# Fitting a minibinder to an AP2/ERF domain-containing protein

The target, an AP2/ERF domain-containing protein, offers a surface built largely of strands and loops, where arginines and lysines lie among hydrophobic side chains and a pair of aspartates. A three-helix minibinder of 67 residues covers it. Every structure here, and every gain, loss or tie, is computed rather than measured.

Target sequence: MNWREVFDYDRDTGKLFWKISPSKSVKIGQEAGSTRVDNDGSEFKILRFNGATKLIHHVVWEMFNGPIAPGEVIRHENKDRTDNRIENLIKMRRGSIAHGTSVRADNTSGVKGVGFHKRCGKWVARIYVDGTPIYLGAYDKLENAAKARRQAEIKYGFTVNGDEK

Starting binder: DEEEEEEAEEFALEVFRDISKYKKDDKEIVKNLLEFLEMAESLLKNDDDLARLYTLQERYYDFIDDQ

Co-folded model of the target and the binder:
């Protein structure tokens, strides 16, 4: 996408302004986007374009540096996620997931809190503790996911029956 | 097999939909959530979910850096 055909960018403020009118409600020269507050109170600047939500810091990054590749994460250096000045944006490569780094092979097969994700070929494990869910990991083998669940049951003091709280 | 796959995909999607409720006060837990998000990206079909995923990735990396 050639974002420079869609937006003007103010480098001093990090703000985008529409160069086109993609819908009747959008005027040329109008500031693009709004602040979204997620469930955890975190704020991000987003916009809608052609029916899709776009992160403004992604659009800004791409205007200067080209497409964001798979496995790249664009972050705000000063941790203010509404400050989209290009000088505040950094790129990092996310770490690879280490398969087989799970606990030793003393395995039990438990289905409670374990589900299979066929597209990735992984078993996903979670546990609820006092109504709060905890993600335990994704594993190549069912027995490793079940082991992770069992260890979590021990760590959090589950009942003899393994009931979730 | 189709029912098992649907249940497993729903299980993973349920984790993503409810991820704001998951415990995030431990570096190891948050590292596991980041690994989940990398896996979950292949499940997400729409740009709204993907945008939310990318915002969570940034937040979780910020937490891990604890700077």

Each round mutates the template, meaning the best binder so far.

## Round 1: E38A

Q: Binder E38, in helix 2, forms a salt bridge with target R94. Is the E38A variant predicted to bind less well than the starting template?

A: No, better, and it becomes the template. Alanine gives up the bridge but still rests against R94. The pose shifts, and binder D48 gains a hydrogen bond to the backbone of target T53. A small side chain may let the helices settle more comfortably.

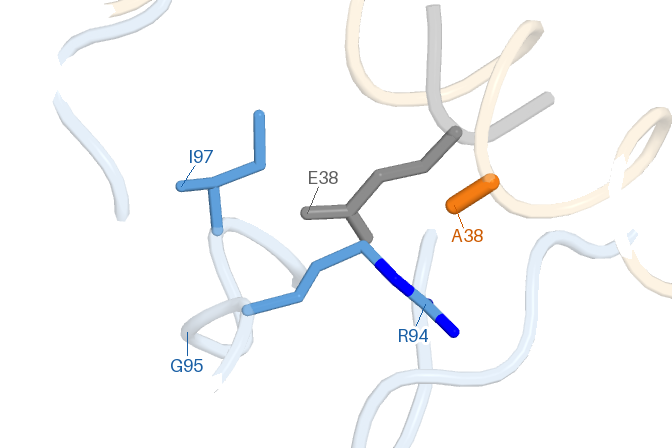
E38A beside target R94, G95 and I97, with the old side chain gray, the new one orange and target residues blue. These views use one predicted model apiece and draw its polar contacts as dashes; some don't hold up in repeat predictions, and the text doesn't count them.

## Round 2: M39A and E58T

Q: Binder M39, in helix 2, has no steady partner, while E58, in helix 3, hydrogen-bonds to target H57 and H76. Do M39A and E58T together raise, lower or preserve predicted binding?

A: They lower it sharply. Threonine touches target F44 and bonds to the I74 backbone, but loses both histidines. It is probably too short to replace glutamate, although M39A may share the blame.

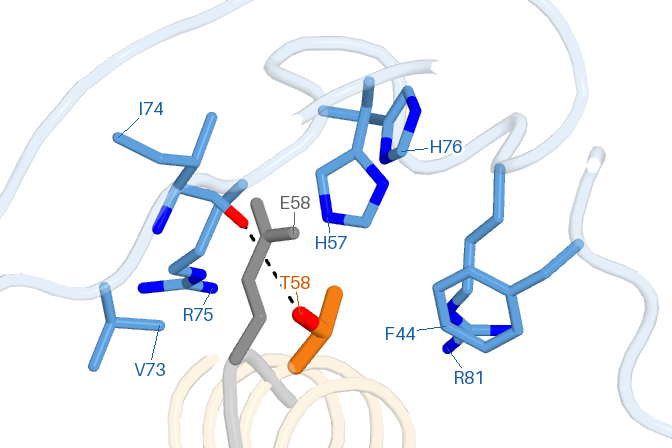
E58T among target F44, H57, I74 and H76.

## Round 3: T55I and D65W

Q: In helix 3, binder T55 lies against target F44 and L55, and binder D65 pairs with target R75. If T55I and D65W go in, what happens to predicted binding?

A: It falls steeply. Isoleucine keeps the same neighbors, while tryptophan leans on R75 without balancing its charge. The lost salt bridge is a plausible cause, but the mutations are not separated.

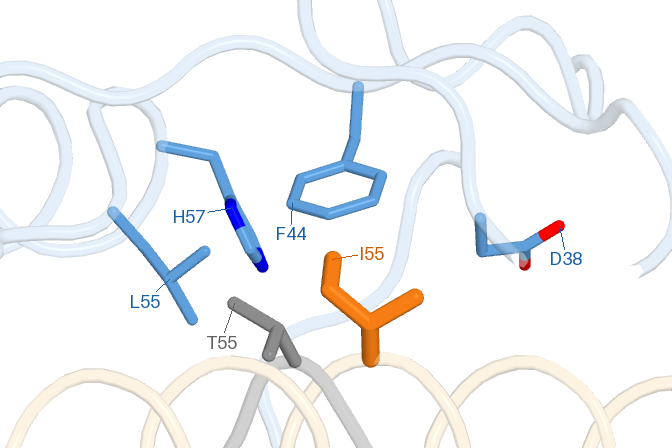
T55I beside target F44 and L55.

## Round 4: E4V and R59Y

Q: Binder E4, in helix 1, makes no lasting contact; R59, in helix 3, forms salt bridges with target D38 and D40. Where does a variant with E4V and R59Y land relative to the template?

A: On par in the prediction, so the template stays. Valine finds no partner, and tyrosine lies against target D40, S42 and R81. Its packing may offset the lost bridges.

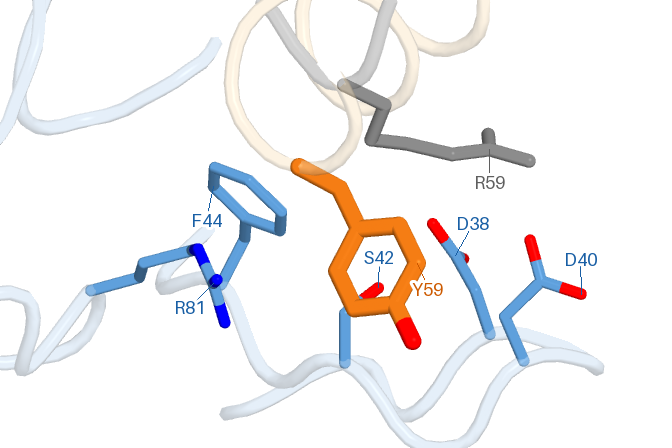
R59Y near target D38, D40, S42 and R81.

## Round 5: A8L and E41Q

Q: Binder A8, in helix 1, has no stable contact, and E41, in helix 2, forms a salt bridge with target R94. Do A8L and E41Q weaken predicted binding?

A: No, they strengthen it, and both carry forward. Leucine has no steady partner in this model. Glutamine hydrogen-bonds to target R94 and the P70 backbone. Its amide can donate a hydrogen bond, unlike a carboxylate, which may help, though neither mutation is tested alone.

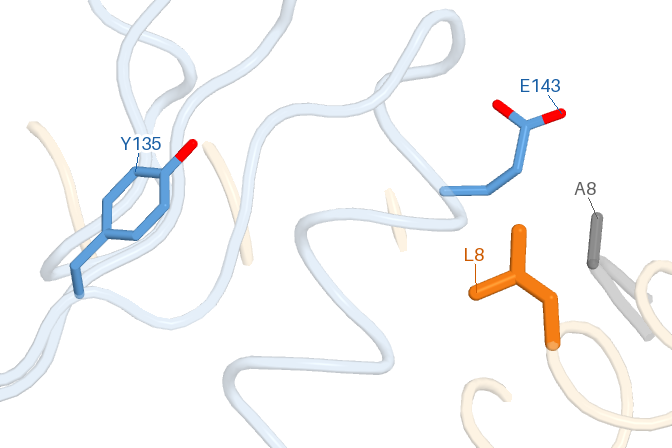
A8L with target Y135 and E143.

## Round 6: F11Y and D65E

Q: Consider F11Y and D65E. Binder F11, in helix 1, currently lacks a steady contact, and D65 pairs with target R75. Does predicted binding rise, fall or hold?

A: It falls. Tyrosine meets target Y135, and glutamate forms salt bridges with both R75 and K79 as the pose shifts. These added contacts do not explain the loss.

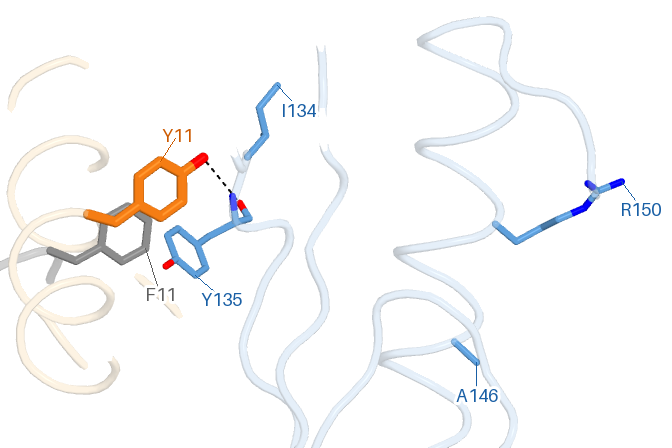
F11Y near target I134 and Y135.

## Round 7: D65N

Q: Suppose D65N alone replaces the helix 3 aspartate that pairs with target R75. What happens to predicted binding?

A: It drops greatly. Asparagine only grazes target R75 and M92, and binder Y61 also loses contact with R75. Since the amide is about the size of aspartate, the missing negative charge is the likely cause.

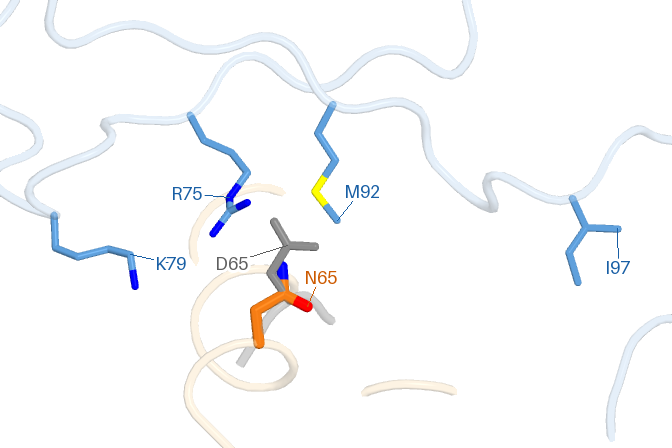
D65N beside target R75, K79 and M92.

## Round 8: D47S and R59K

Q: In helix 3, binder D47 touches target A52 and pairs with K54, while binder R59 pairs with target D38 and D40. Where do D47S and R59K place the design relative to the template?

A: Above it in predicted binding, and both are kept. Serine trades the salt bridge for a hydrogen bond to the backbone of target T53, while lysine retains both aspartate bridges. Binder Y22 and N32 also gain contacts with target P133 and Y135, respectively. The pair may improve the overall seating.

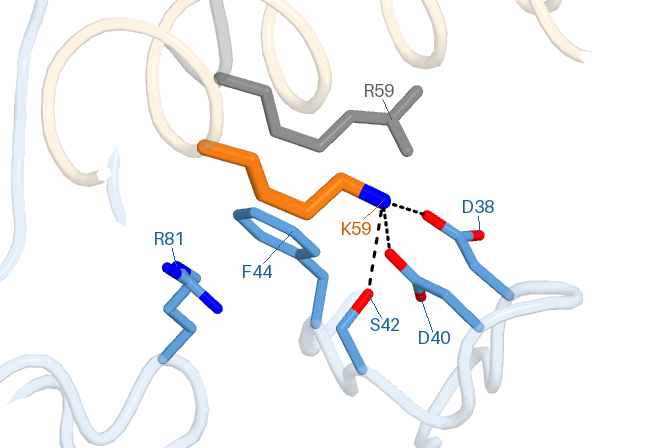
R59K among target D38, D40, S42 and F44.

## Round 9: L8A and D48E

Q: Binder L8 now rests on target H117 and V124. Binder D48, in helix 3, pairs with target R48 and hydrogen-bonds to T53. Is a variant with L8A and D48E expected to bind less well?

A: No, about as well, and the template stays. Alanine merely brushes H117; glutamate keeps T53 and switches its salt bridge to target R36. Leucine's packing may matter little, unless the two effects cancel.

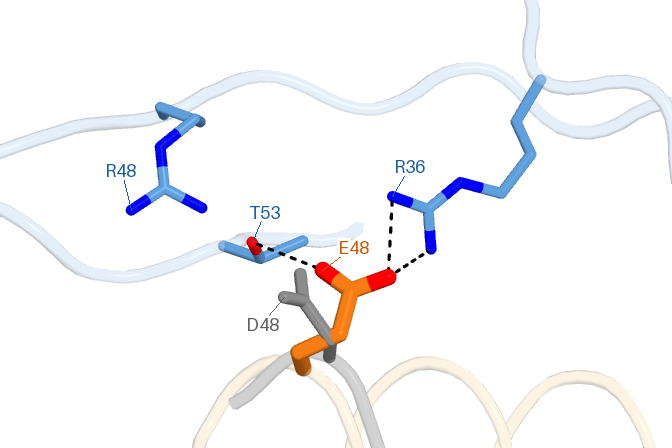
D48E with target R36, R48 and T53.

## Round 10: E58L and D62Y

Q: Consider E58L and D62Y in helix 3. Binder E58 bonds to target H57 and H76, and binder D62 forms salt bridges with target R75 and R81. Is predicted binding raised, lowered or preserved?

A: Lowered, by a lot. No reliable pose emerges, so the new contacts are unknown. Removing two carboxylates from this basic patch probably costs both hydrogen bonds and charge pairing.

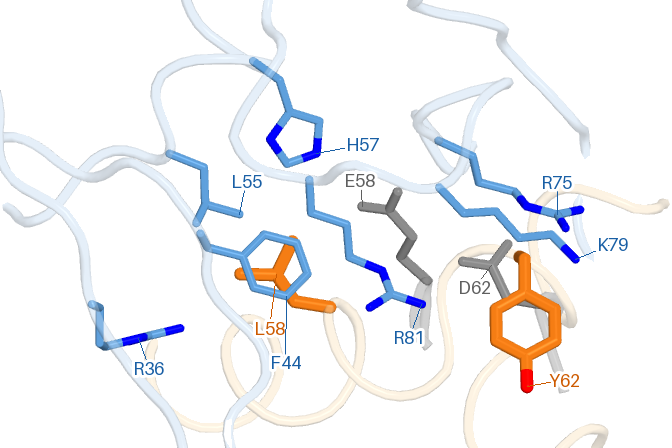
E58L and D62Y laid onto the template's pose, near target H57, R75, K79 and R81.

## Round 11: E5Q and R52Q

Q: Binder E5, in helix 1, skims target H117, K118 and R119; binder R52, in helix 3, has no regular partner. What happens to predicted binding with E5Q and R52Q?

A: It stays put, as does the template. Q5 grazes target R119, and Q52 grazes target R36 and D38. Both positions seem too peripheral for their charges to matter much.

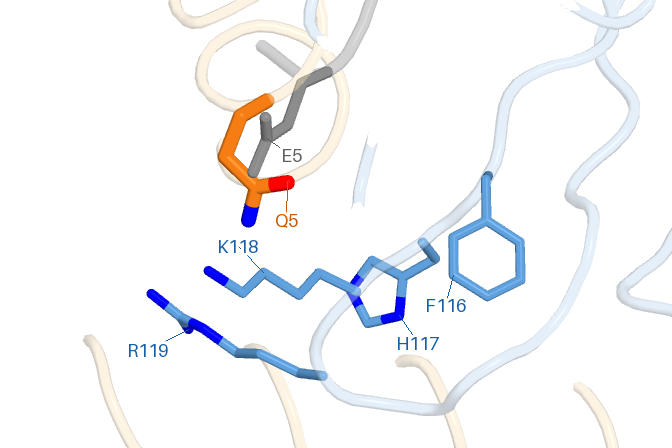
E5Q near target H117, K118 and R119.

## Round 12: A38L and S47P

Q: Binder A38 sits against target R94 and I97, and binder S47 bonds to the backbone of target T53. Where does a variant with A38L and S47P land?

A: Below the template in predicted binding. Leucine makes only glancing contact, and proline keeps target A52 but loses the hydrogen bond. Leucine may be too bulky, or proline may disturb the start of helix 3.

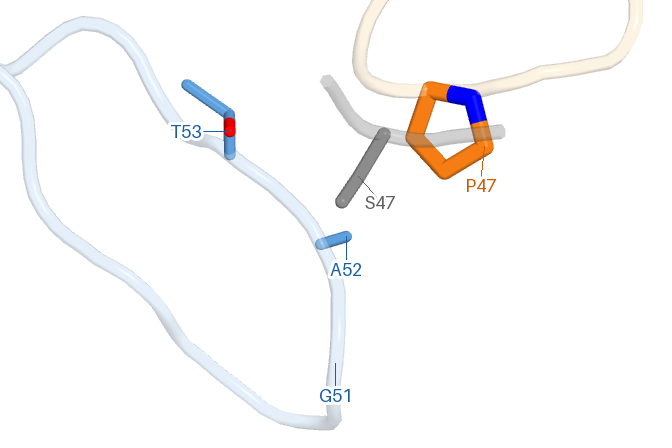
S47P beside target G51, A52 and T53.

## Round 13: E58T and Y61E

Q: In helix 3, binder E58 engages target H57 and H76, and binder Y61 nestles among target V73, R75, M92 and R94. With E58T and Y61E, is the design predicted to bind less well?

A: Yes, far less well. The pose shifts, and neither new residue holds a contact. Losing the histidine bonds and aromatic packing together probably unseats helix 3.

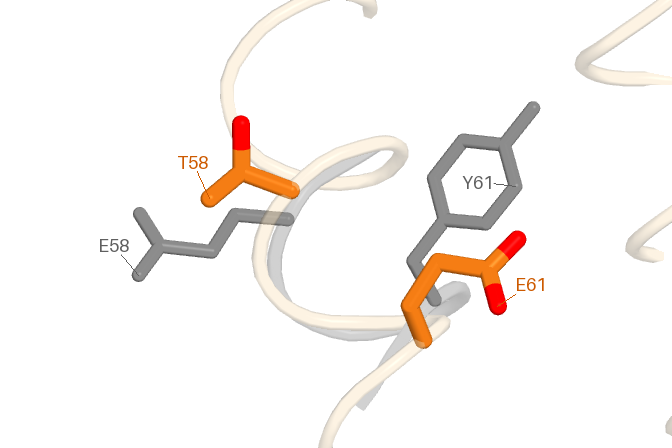
E58T and Y61E, with the old binder laid onto the new pose and no target residue close enough to draw.

## Round 14: N32E and S47D

Q: Binder N32, in helix 2, lies along target Y135, L136 and G137, and binder S47 bonds to target T53. Do N32E and S47D raise, lower or preserve predicted binding?

A: They preserve it, and the template stands. Glutamate loses those contacts. Aspartate drops the bond to the T53 backbone, but binder D48 gains one, perhaps compensating.

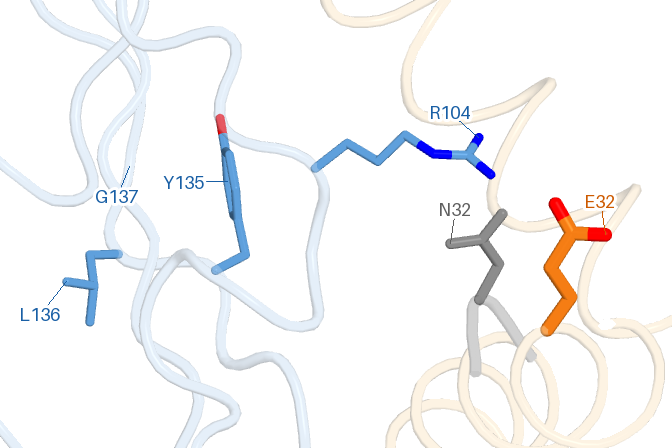
N32E near target Y135, L136 and G137.

## Round 15: Y61S

Q: Suppose Y61S removes the binder ring that covers target V73, R75, M92 and R94. What happens to predicted binding?

A: It decreases. Serine still touches both arginines and hydrogen-bonds to R94, but no longer reaches V73 or M92. The polar bond apparently cannot replace the ring's broad hydrophobic contact.

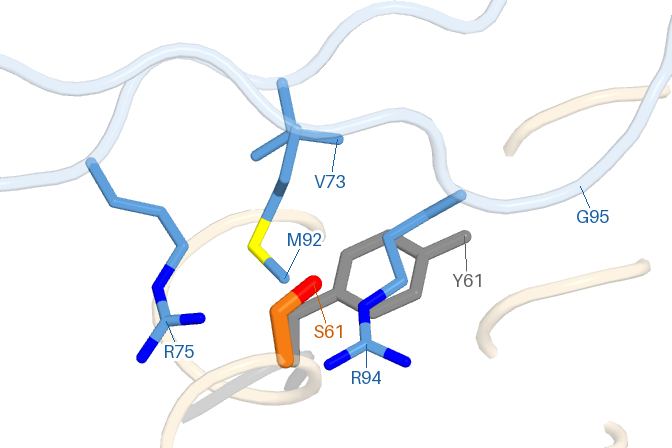
Y61S among target V73, R75, M92 and R94.

## Round 16: F36L

Q: Binder F36, in helix 2, leans on target Y135. Where does the F36L variant land relative to the template?

A: Level in the prediction, so it is not adopted. The pose shifts and leucine makes no steady contact, suggesting that this aromatic pairing is dispensable.

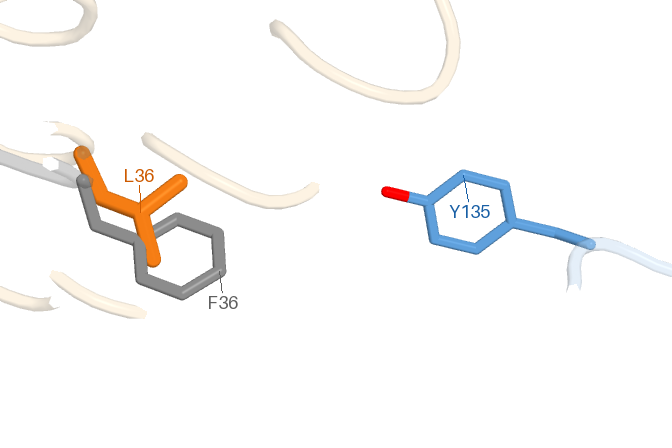
F36L beside target Y135.

## What this target wants from a binder

The best design comes from round 8 and carries A8L, E38A, E41Q, D47S and R59K. It is predicted to bind far better than the start, with a confidently modelled interface.

Final binder: DEEEEEELEEFALEVFRDISKYKKDDKEIVKNLLEFLAMAQSLLKNSDDLARLYTLQEKYYDFIDDQ

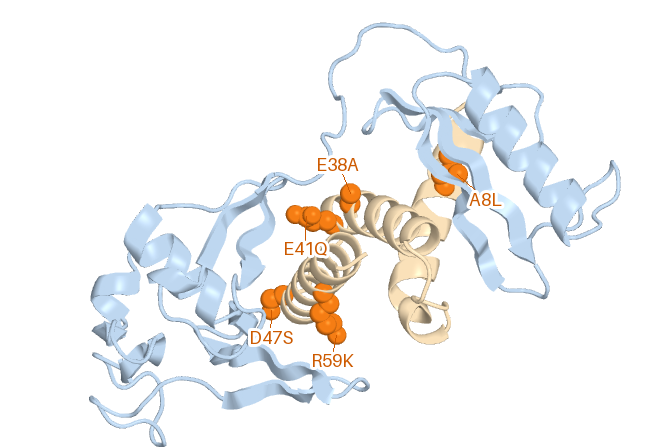
The final complex, with the target pale blue, the binder pale orange and side chains that differ from the start as orange spheres.

The predictions favor an interface carried by helix 3, with acidic side chains facing the target's basic patch. The clearest evidence supports aspartate at binder position 65, against target R75, and a broad ring at 61, over target V73 and M92. Binder E58 and D62 also appear important, though they change only in paired mutations.

The favored design also has a small residue at 38 and an amide at 41, both by target R94, and lysine at 59 by target D38 and D40. Of the retained mutations, only E38A earns individual credit; binder L8 and S47 can each revert alongside another mutation at little predicted cost.

The predictions argue against neutralizing the acids at 58, 62 and 65, shrinking Y61, or combining bulk at 38 with proline at 47. They also caution against treating all salt bridges alike: the one at binder position 38 is expendable, while the one at 65 appears worth keeping.